Designing a nanobody against a DUF4288 domain-containing protein

The surface this nanobody covers is mostly helical, with acidic side chains lying beside aromatic ones and methionines. It belongs to a DUF4288 domain-containing protein from unclassified Methylococcaceae.

Target: MVKHSEMLKIDGTYQIISAEAPVQLDNPVCDIDRETARQNALADAREDWGSDYSMVQYVLNKDMDAYDDICAMEKSAVYLEVLNEASSAWYPDFSMVKYSLEKDLEAYKDVQ

Starting nanobody: QVQLVESGGGLVQAGGSLRLSCAASRSNRTFYLMGWYRQAPGKQRELVADIDSDGSTNYADSVKGRFTIARDNAKNTAYLQMNSLKPEDTAVYYCNAKRSPFPPAGLWGQGTQVTVSS

Modelled complex:
């Protein structure tokens, strides 16, 4: 029987866990339907901006544009790995998820 | 609406130390960047120090070696340890926290006065 170690981000830090089951990397953004994702992003924008409706709308629109961009990208293994880390840090701030994802994917390409 | 609460300012003799704290009133998730700016009478507001969510720091040249910024992401709190204070450090110190590198600009605290007497 072959076991492999995997890392899991807990409370903002990676921890090595011993897992026997296959690691399936779900898409933590695109597996959530768009309207549910939008409601989460809206609640997040309201937490920051309250009744400044123009600012809430602006931030929400940027987040949903980012959601769409994330979900249009090629879903490679490295994409899913990096996206899971980015989402754990920033969800439901999709603008920051996208920023973090693209930055880390570019860094990955640069060290190949 | 999230608010930033500064504390730790006051009056101190030259050569003394102060520690400023800035806590988000509601902690719902990590800020991308937290930092301290200061404004002396008749001067423009200037960056003192900032720290990103990964712990990377940036300091104004005038404070390097004397000031240390730190953050506790679990508490959404930033700290500025100010050592070897000089009269030139006298200013109102403002906390700033940003959700992202993109517009709009971040949230600001109300400021805390630091006065360094000779």
């Amino acid at each position: 029987m072959v076991k492999h170690s995997e890392m899991l981000k807990i409370d903002g830090t990676y921890q090595i866990i011993s897992a026997e089951a296959p690691v399936q990397l779900d898409n933590p953004v695109c597996d959530i339907d768009r309207e549910t994702a939008r409601q989460n992003a809206l609640a997040d924008a309201r937490e920051d901006w309250g009744s400044d409706y123009s600012m809430v709308q602006y931030v929400l629109n940027k987040d949903m544009d980012a959601y769409d961009d994330i979900c249009a990208m090629e879903k490679s293994a490295v994409y899913l790995e990096v996206l899971n880390e980015a989402s754990s840090a920033w969800y439901p701030d999709f603008s920051m998820v996208k920023y973090s994802l693209e930055k880390d994917l570019e860094a990955y390409k640069d060290v190949q | 609406q999230v608010q930033l609460v500064e504390s730790g300012g006051g009056l101190v003799q030259a050569g003394g130390s102060l520690r400023l704290s800035c806590a988000a009133s509601r902690s719902n998730r990590t800020f991308y960047l937290m930092g301290w700016y200061r404004q002396a009478p008749g001067k423009q507001r200037e960056l003192v120090a900032d720290i990103d969510s990964d712990g990377s720091t940036n300091y104004a040249d005038s404070v390097k070696g004397r000031f240390t910024i730190a953050r506790d992401n679990a508490k959404n709190t930033a700290y500025l340890q100010m050592n070897s204070l000089k009269p030139e450090d006298t200013a109102v110190y403002y906390c700033n926290a940003k959700r992202s590198p993109f517009p709009p600009a971040g949230l600001w605290g109300q400021g805390t006065q630091v006065t360094v007497s000779s």

All structures and outcomes here are model predictions, and experiments might show something different. Numbering is sequential along each chain, not by an antibody scheme. Each round mutates the current lead and is compared with it. Residues belong to the nanobody unless marked as the target's.

1. Q: G106, in CDR3, has no steady contact with the target. Is complex formation predicted to be favoured or disfavoured by G106->Q? A: Favoured, and this becomes the current lead. Q106 only grazes target W49, but framework V2 gains a backbone hydrogen bond with target D48, and R26 bonds to the backbone of target D44. The benefit may be indirect.

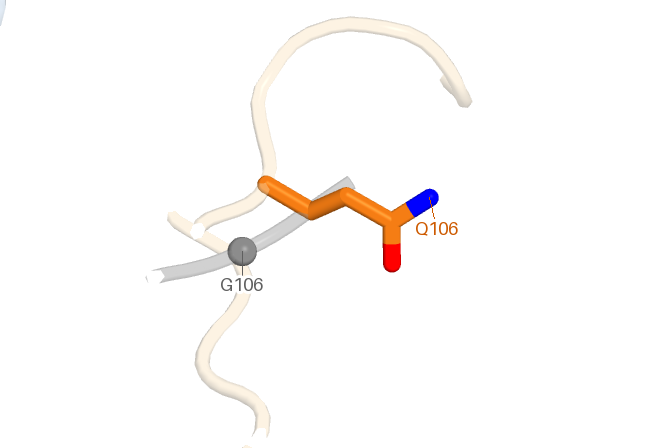
G106->Q, with no target residue near enough to draw; close-ups show old side chains gray, new ones orange and target residues blue. Here and below, any dashes link polar atoms that lie close in one sampled model; the description keeps to bonds found in a majority of the models.

2. Q: T30, in CDR1, rests on target W90, and P104, in CDR3, on target Y58. Is predicted binding preserved in the T30->R + P104->F variant? A: No, it's reduced. Both contacts persist and R30 also reaches target A89, so the contacts don't explain the loss.

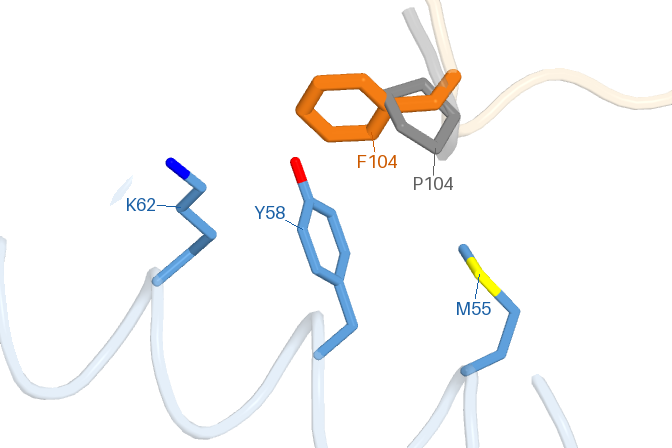
P104->F with target M55, Y58 and K62.

3. Q: R26, in CDR1, forms salt bridges with target D44, E47 and D48, and R99, in CDR3, with D48. Is R26->S + R99->Q harmful or helpful to the modelled complex? A: Very harmful. The variant cannot be placed reliably on the target, probably because two positive charges facing an acidic patch disappear together.

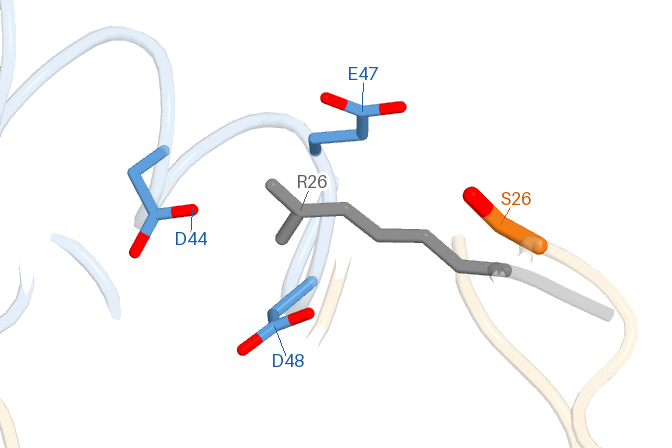
R26->S, laid onto the earlier design's pose, with target D44, E47 and D48.

4. Q: A105, in CDR3, just brushes target W49. Do the predictions favour or disfavour A105->I? A: They disfavour it. I105 packs against target W49, Y58 and V59, and R99 gains salt bridges, but P104 leaves target Y58 and R29 stops packing on target D44. The added bulk may displace its neighbours.

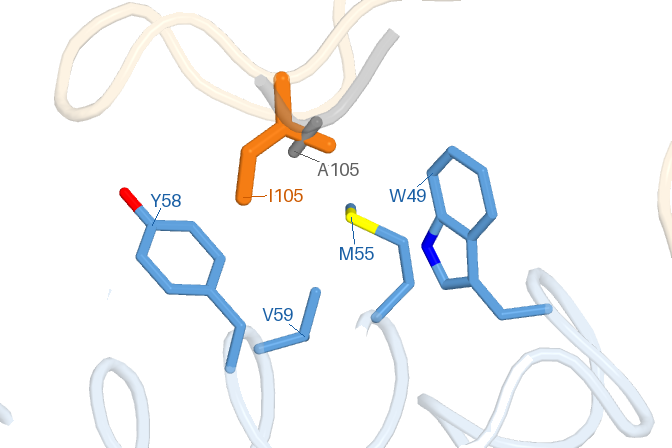
A105->I with target W49, M55, Y58 and V59.

5. Q: S53, in CDR2, lies against target W90, and S100, in CDR3, against target M96. Is binding expected to survive S53->K + S100->N? A: No, it's greatly reduced, and no dependable pose emerges. Larger polar side chains may fit these hydrophobic contacts poorly, though either mutation could be responsible.

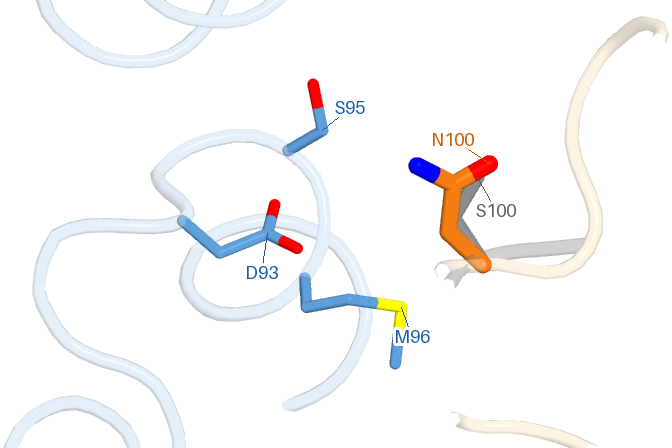
S100->N with target D93, S95 and M96.

6. Q: P104 sits against target Y58. Is P104->F alone harmful or helpful to the predicted complex? A: Harmful. F104 keeps that contact and F102 gains one with target S95, which leaves the decline unexplained. Proline may help shape the loop.

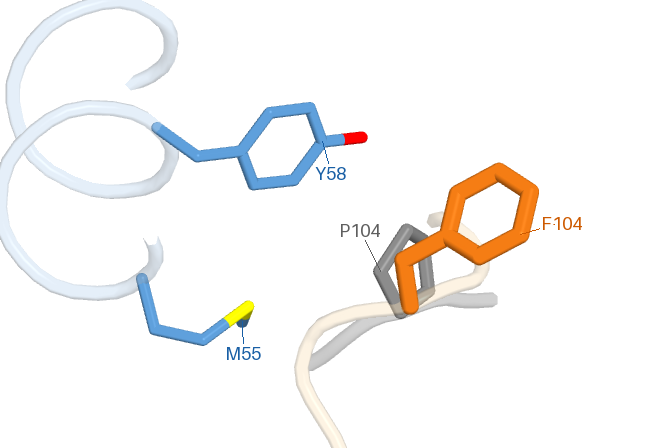
P104->F with target M55 and Y58.

7. Q: R26 bridges target D44, E47 and D48, while F31, also in CDR1, skims target W90. Is modelled complex formation favoured or disfavoured by R26->K + F31->Y? A: Disfavoured. Y31 hydrogen-bonds to target D48, but K26 retains only a faint contact with target E47. Lysine keeps the charge, yet apparently cannot replace arginine's broad, hydrogen-bonding guanidinium group.

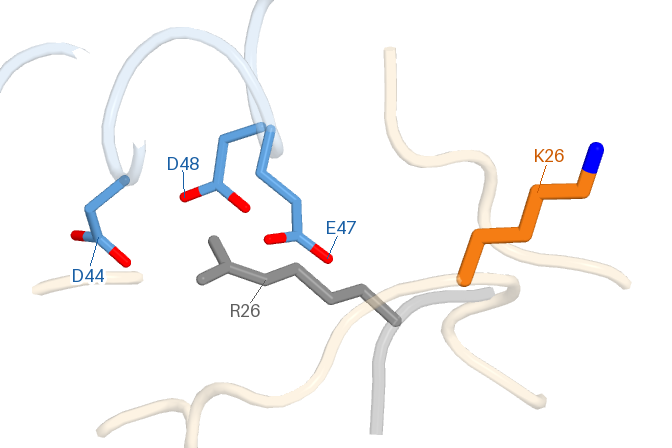
R26->K with target D44, E47 and D48.

8. Q: F31 has only that light touch on target W90, and L33, in CDR1, has no steady contact. Is predicted binding preserved with F31->Y + L33->A? A: Preserved and greatly improved, so both mutations enter the current lead. Y31 packs on and hydrogen-bonds to target D48, N28 bonds to target E47, and R99 adds salt bridges with target D44 and D63. The tyrosine hydroxyl plausibly suits this acidic patch, but A33, still out of contact, could contribute indirectly.

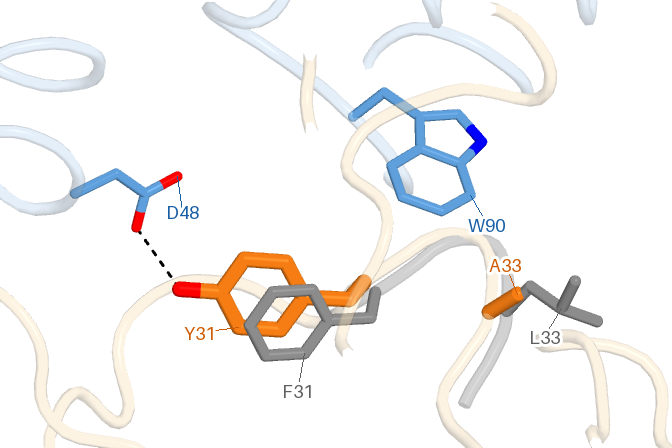
F31->Y + L33->A with target D48 and W90.

9. Q: T30 now scarcely meets target W90. Is T30->R harmful or helpful in the model? A: Neither; roughly neutral, and the current lead stays. R30 lies against target W90, but that packing seems to add little.

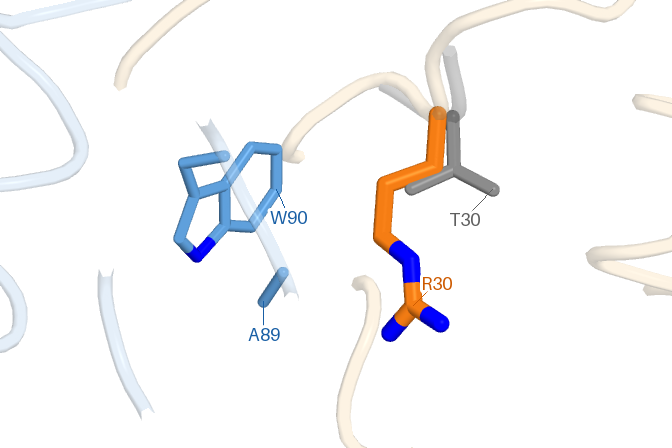
T30->R with target A89 and W90.

10. Q: R29, in CDR1, forms salt bridges with target D44 and D93, and S53 contacts target W90. Is complex formation predicted to be favoured or disfavoured by R29->N + S53->W? A: Strongly disfavoured. W53 stays on target W90, while N29 bonds to the backbone of target W90 and Y91. R26 also loses its salt bridge with target E47. Neutral hydrogen bonds probably cannot repay the lost charge pairs, though tryptophan's bulk may matter too.

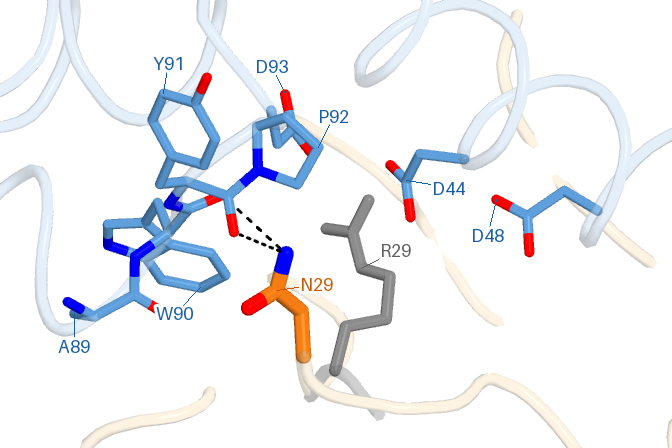
R29->N with target D44, W90, Y91 and D93 among the residues drawn.

11. Q: T30 grazes target W90, and F102, in CDR3, packs against target Y99. Does T30->R + F102->D preserve predicted binding? A: It preserves and improves it, and both mutations join the current lead. R30 rests on target W90, D102 hydrogen-bonds to target Y58, and Y32 picks up target Y99. Since T30->R alone was neutral, the aspartate, a good partner for a tyrosine hydroxyl, is the likelier source of the gain.

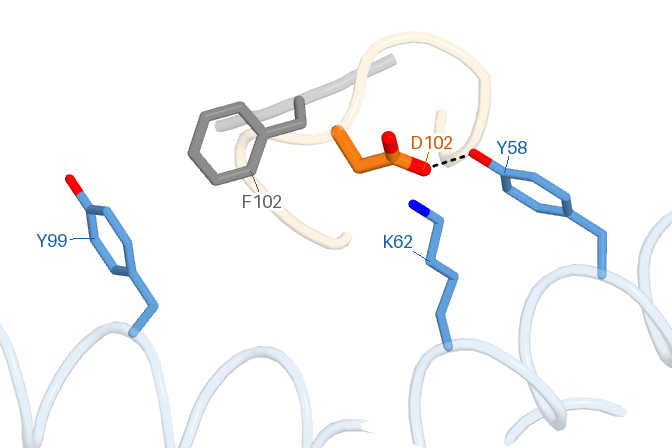
F102->D with target Y58, K62 and Y99.

12. Q: N28, in CDR1, hydrogen-bonds to target E47, and Q106 brushes target W49. Is N28->H + Q106->Y harmful or helpful to the computed complex? A: Harmful. H28 loses its contact and Y106 remains marginal. P103 replaces D102 and P104 against target Y58. The lost hydrogen bonds at positions 28 and 102 may account for the decline.

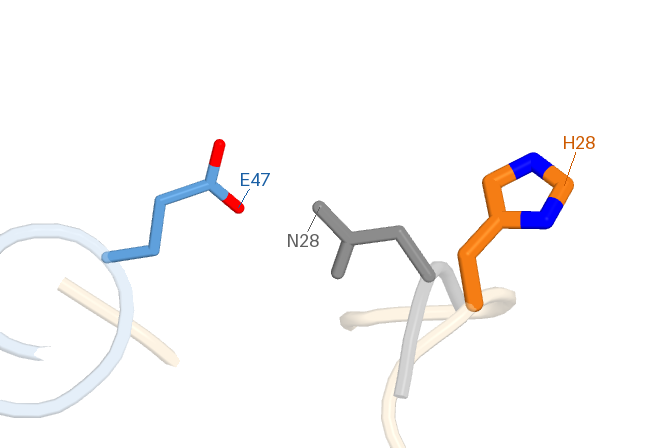
N28->H with target E47.

13. Q: Y32, in CDR1, lies against target M96 and Y99, and P101, in CDR3, against that same tyrosine. Do the predictions favour or disfavour Y32->F + P101->G? A: They strongly disfavour it, giving no trustworthy placement. Glycine removes a packing ring and may loosen CDR3, but the missing hydroxyl at position 32 could also matter.

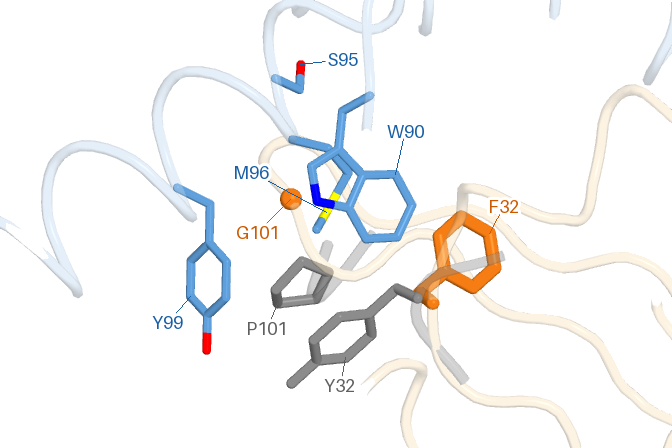
Y32->F + P101->G, laid onto the earlier design's pose, with target W90, S95, M96 and Y99.

14. Q: R26 still pairs with target D44, E47 and D48. Is modelled binding preserved in the R26->H variant? A: No, it's reduced. H26 hardly reaches target E47, and N28 loses its bond there, although R29 gains a salt bridge with target D48. Shorter and mostly uncharged, histidine seems unable to span these carboxylates.

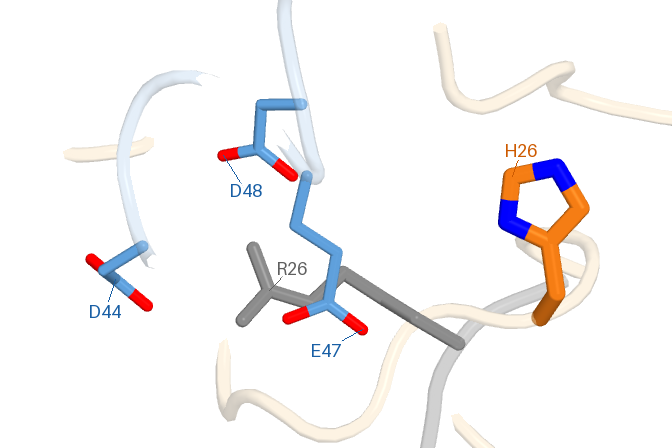
R26->H with target D44, E47 and D48.

15. Q: R30 contacts target W90, and P104 contacts target Y58. Is R30->I + P104->W predicted to be harmful or helpful? A: Neither; roughly neutral, so the current lead stands. Both replacements keep the same partners. Position 30 appears tolerant, and bulk alone seems unlikely to explain the earlier loss with P104->F.

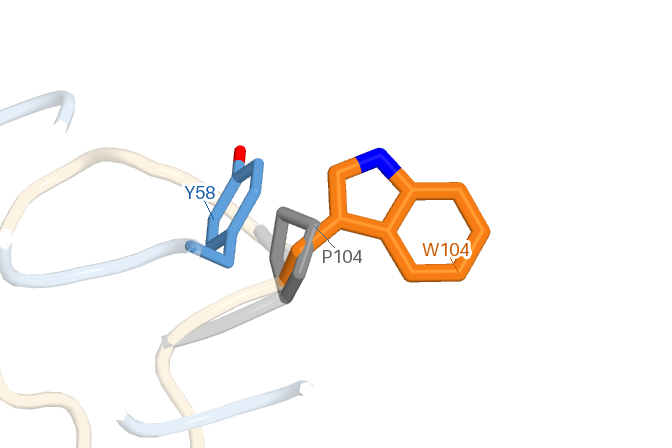
P104->W with target Y58.

16. Q: R29 bridges target D44 and D93, and Y31 bonds to target D48. Is computed complex formation favoured or disfavoured by R29->K + Y31->R? A: Heavily disfavoured, with no reliable arrangement found. The variant adds positive charge, so side-chain shape and hydrogen-bond geometry probably matter as well, at one position or both.

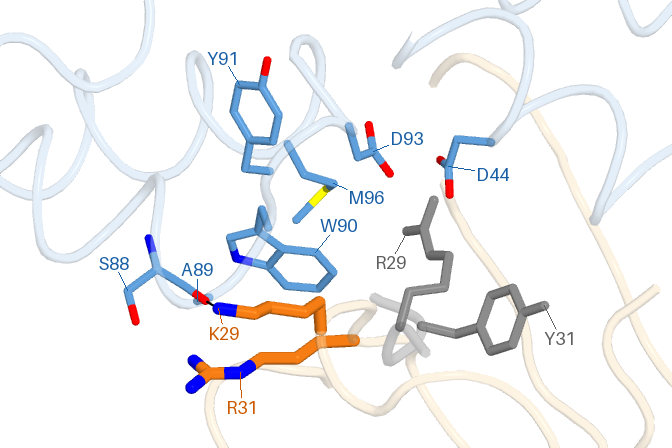
R29->K + Y31->R with target D44, W90 and D93 among the residues drawn.

17. Q: R26 pairs with target D44, E47 and D48, while R99 bridges target D44, D48, D63 and D93 and packs on target W49 and V59. Is binding expected to be preserved with R26->L + R99->L? A: No, it's sharply reduced. L26 touches target E47 and L99 touches target D48 and W49, but their salt bridges vanish, as do the bonds from V2 and N28 to target E47. Hydrophobic packing appears a poor substitute for charge pairing here.

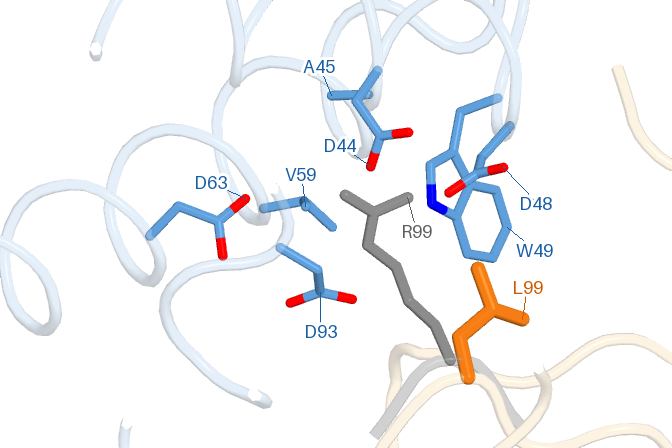
R99->L with target D44, D48, W49, D63 and D93 among the residues drawn.

The best design overall comes from round 11 and carries T30->R + F31->Y + L33->A + F102->D + G106->Q. It is predicted to bind far better than the start, with a confidently modelled interface.

Final nanobody: QVQLVESGGGLVQAGGSLRLSCAASRSNRRYYAMGWYRQAPGKQRELVADIDSDGSTNYADSVKGRFTIARDNAKNTAYLQMNSLKPEDTAVYYCNAKRSPDPPAQLWGQGTQVTVSS

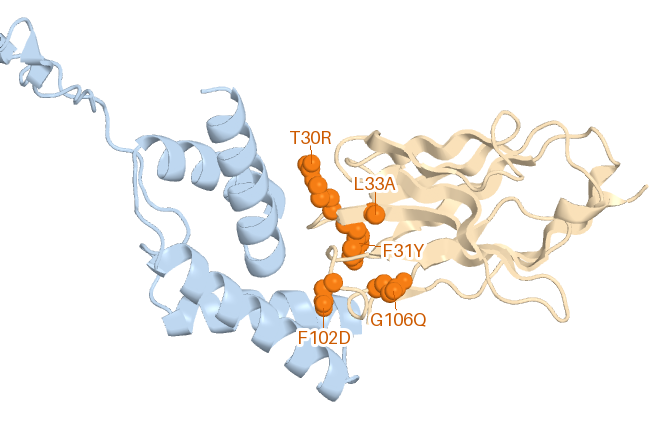
The final complex, with the target pale blue, the nanobody pale orange and side chains that differ from the start as orange spheres.

So what does this target want? The predictions favour arginines at 26, 29 and 99, facing the target's acidic D44, E47, D48, D63 and D93, supported by hydrogen bonds from N28, Y31 and the V2 backbone. They favour aspartate at 102 to bond with target Y58, and keeping Y32, P101 and the small serines at 53 and 100 against target W90, M96 and Y99. Glutamine is preferred to glycine at 106, while position 30 accepts varied side chains. They argue against replacing those three arginines, even with lysine at 26 or 29, and against isoleucine at 105, phenylalanine at 104 and the pairing of F32 with G101. Several of these preferences rest on paired mutations, so the share of each position remains uncertain.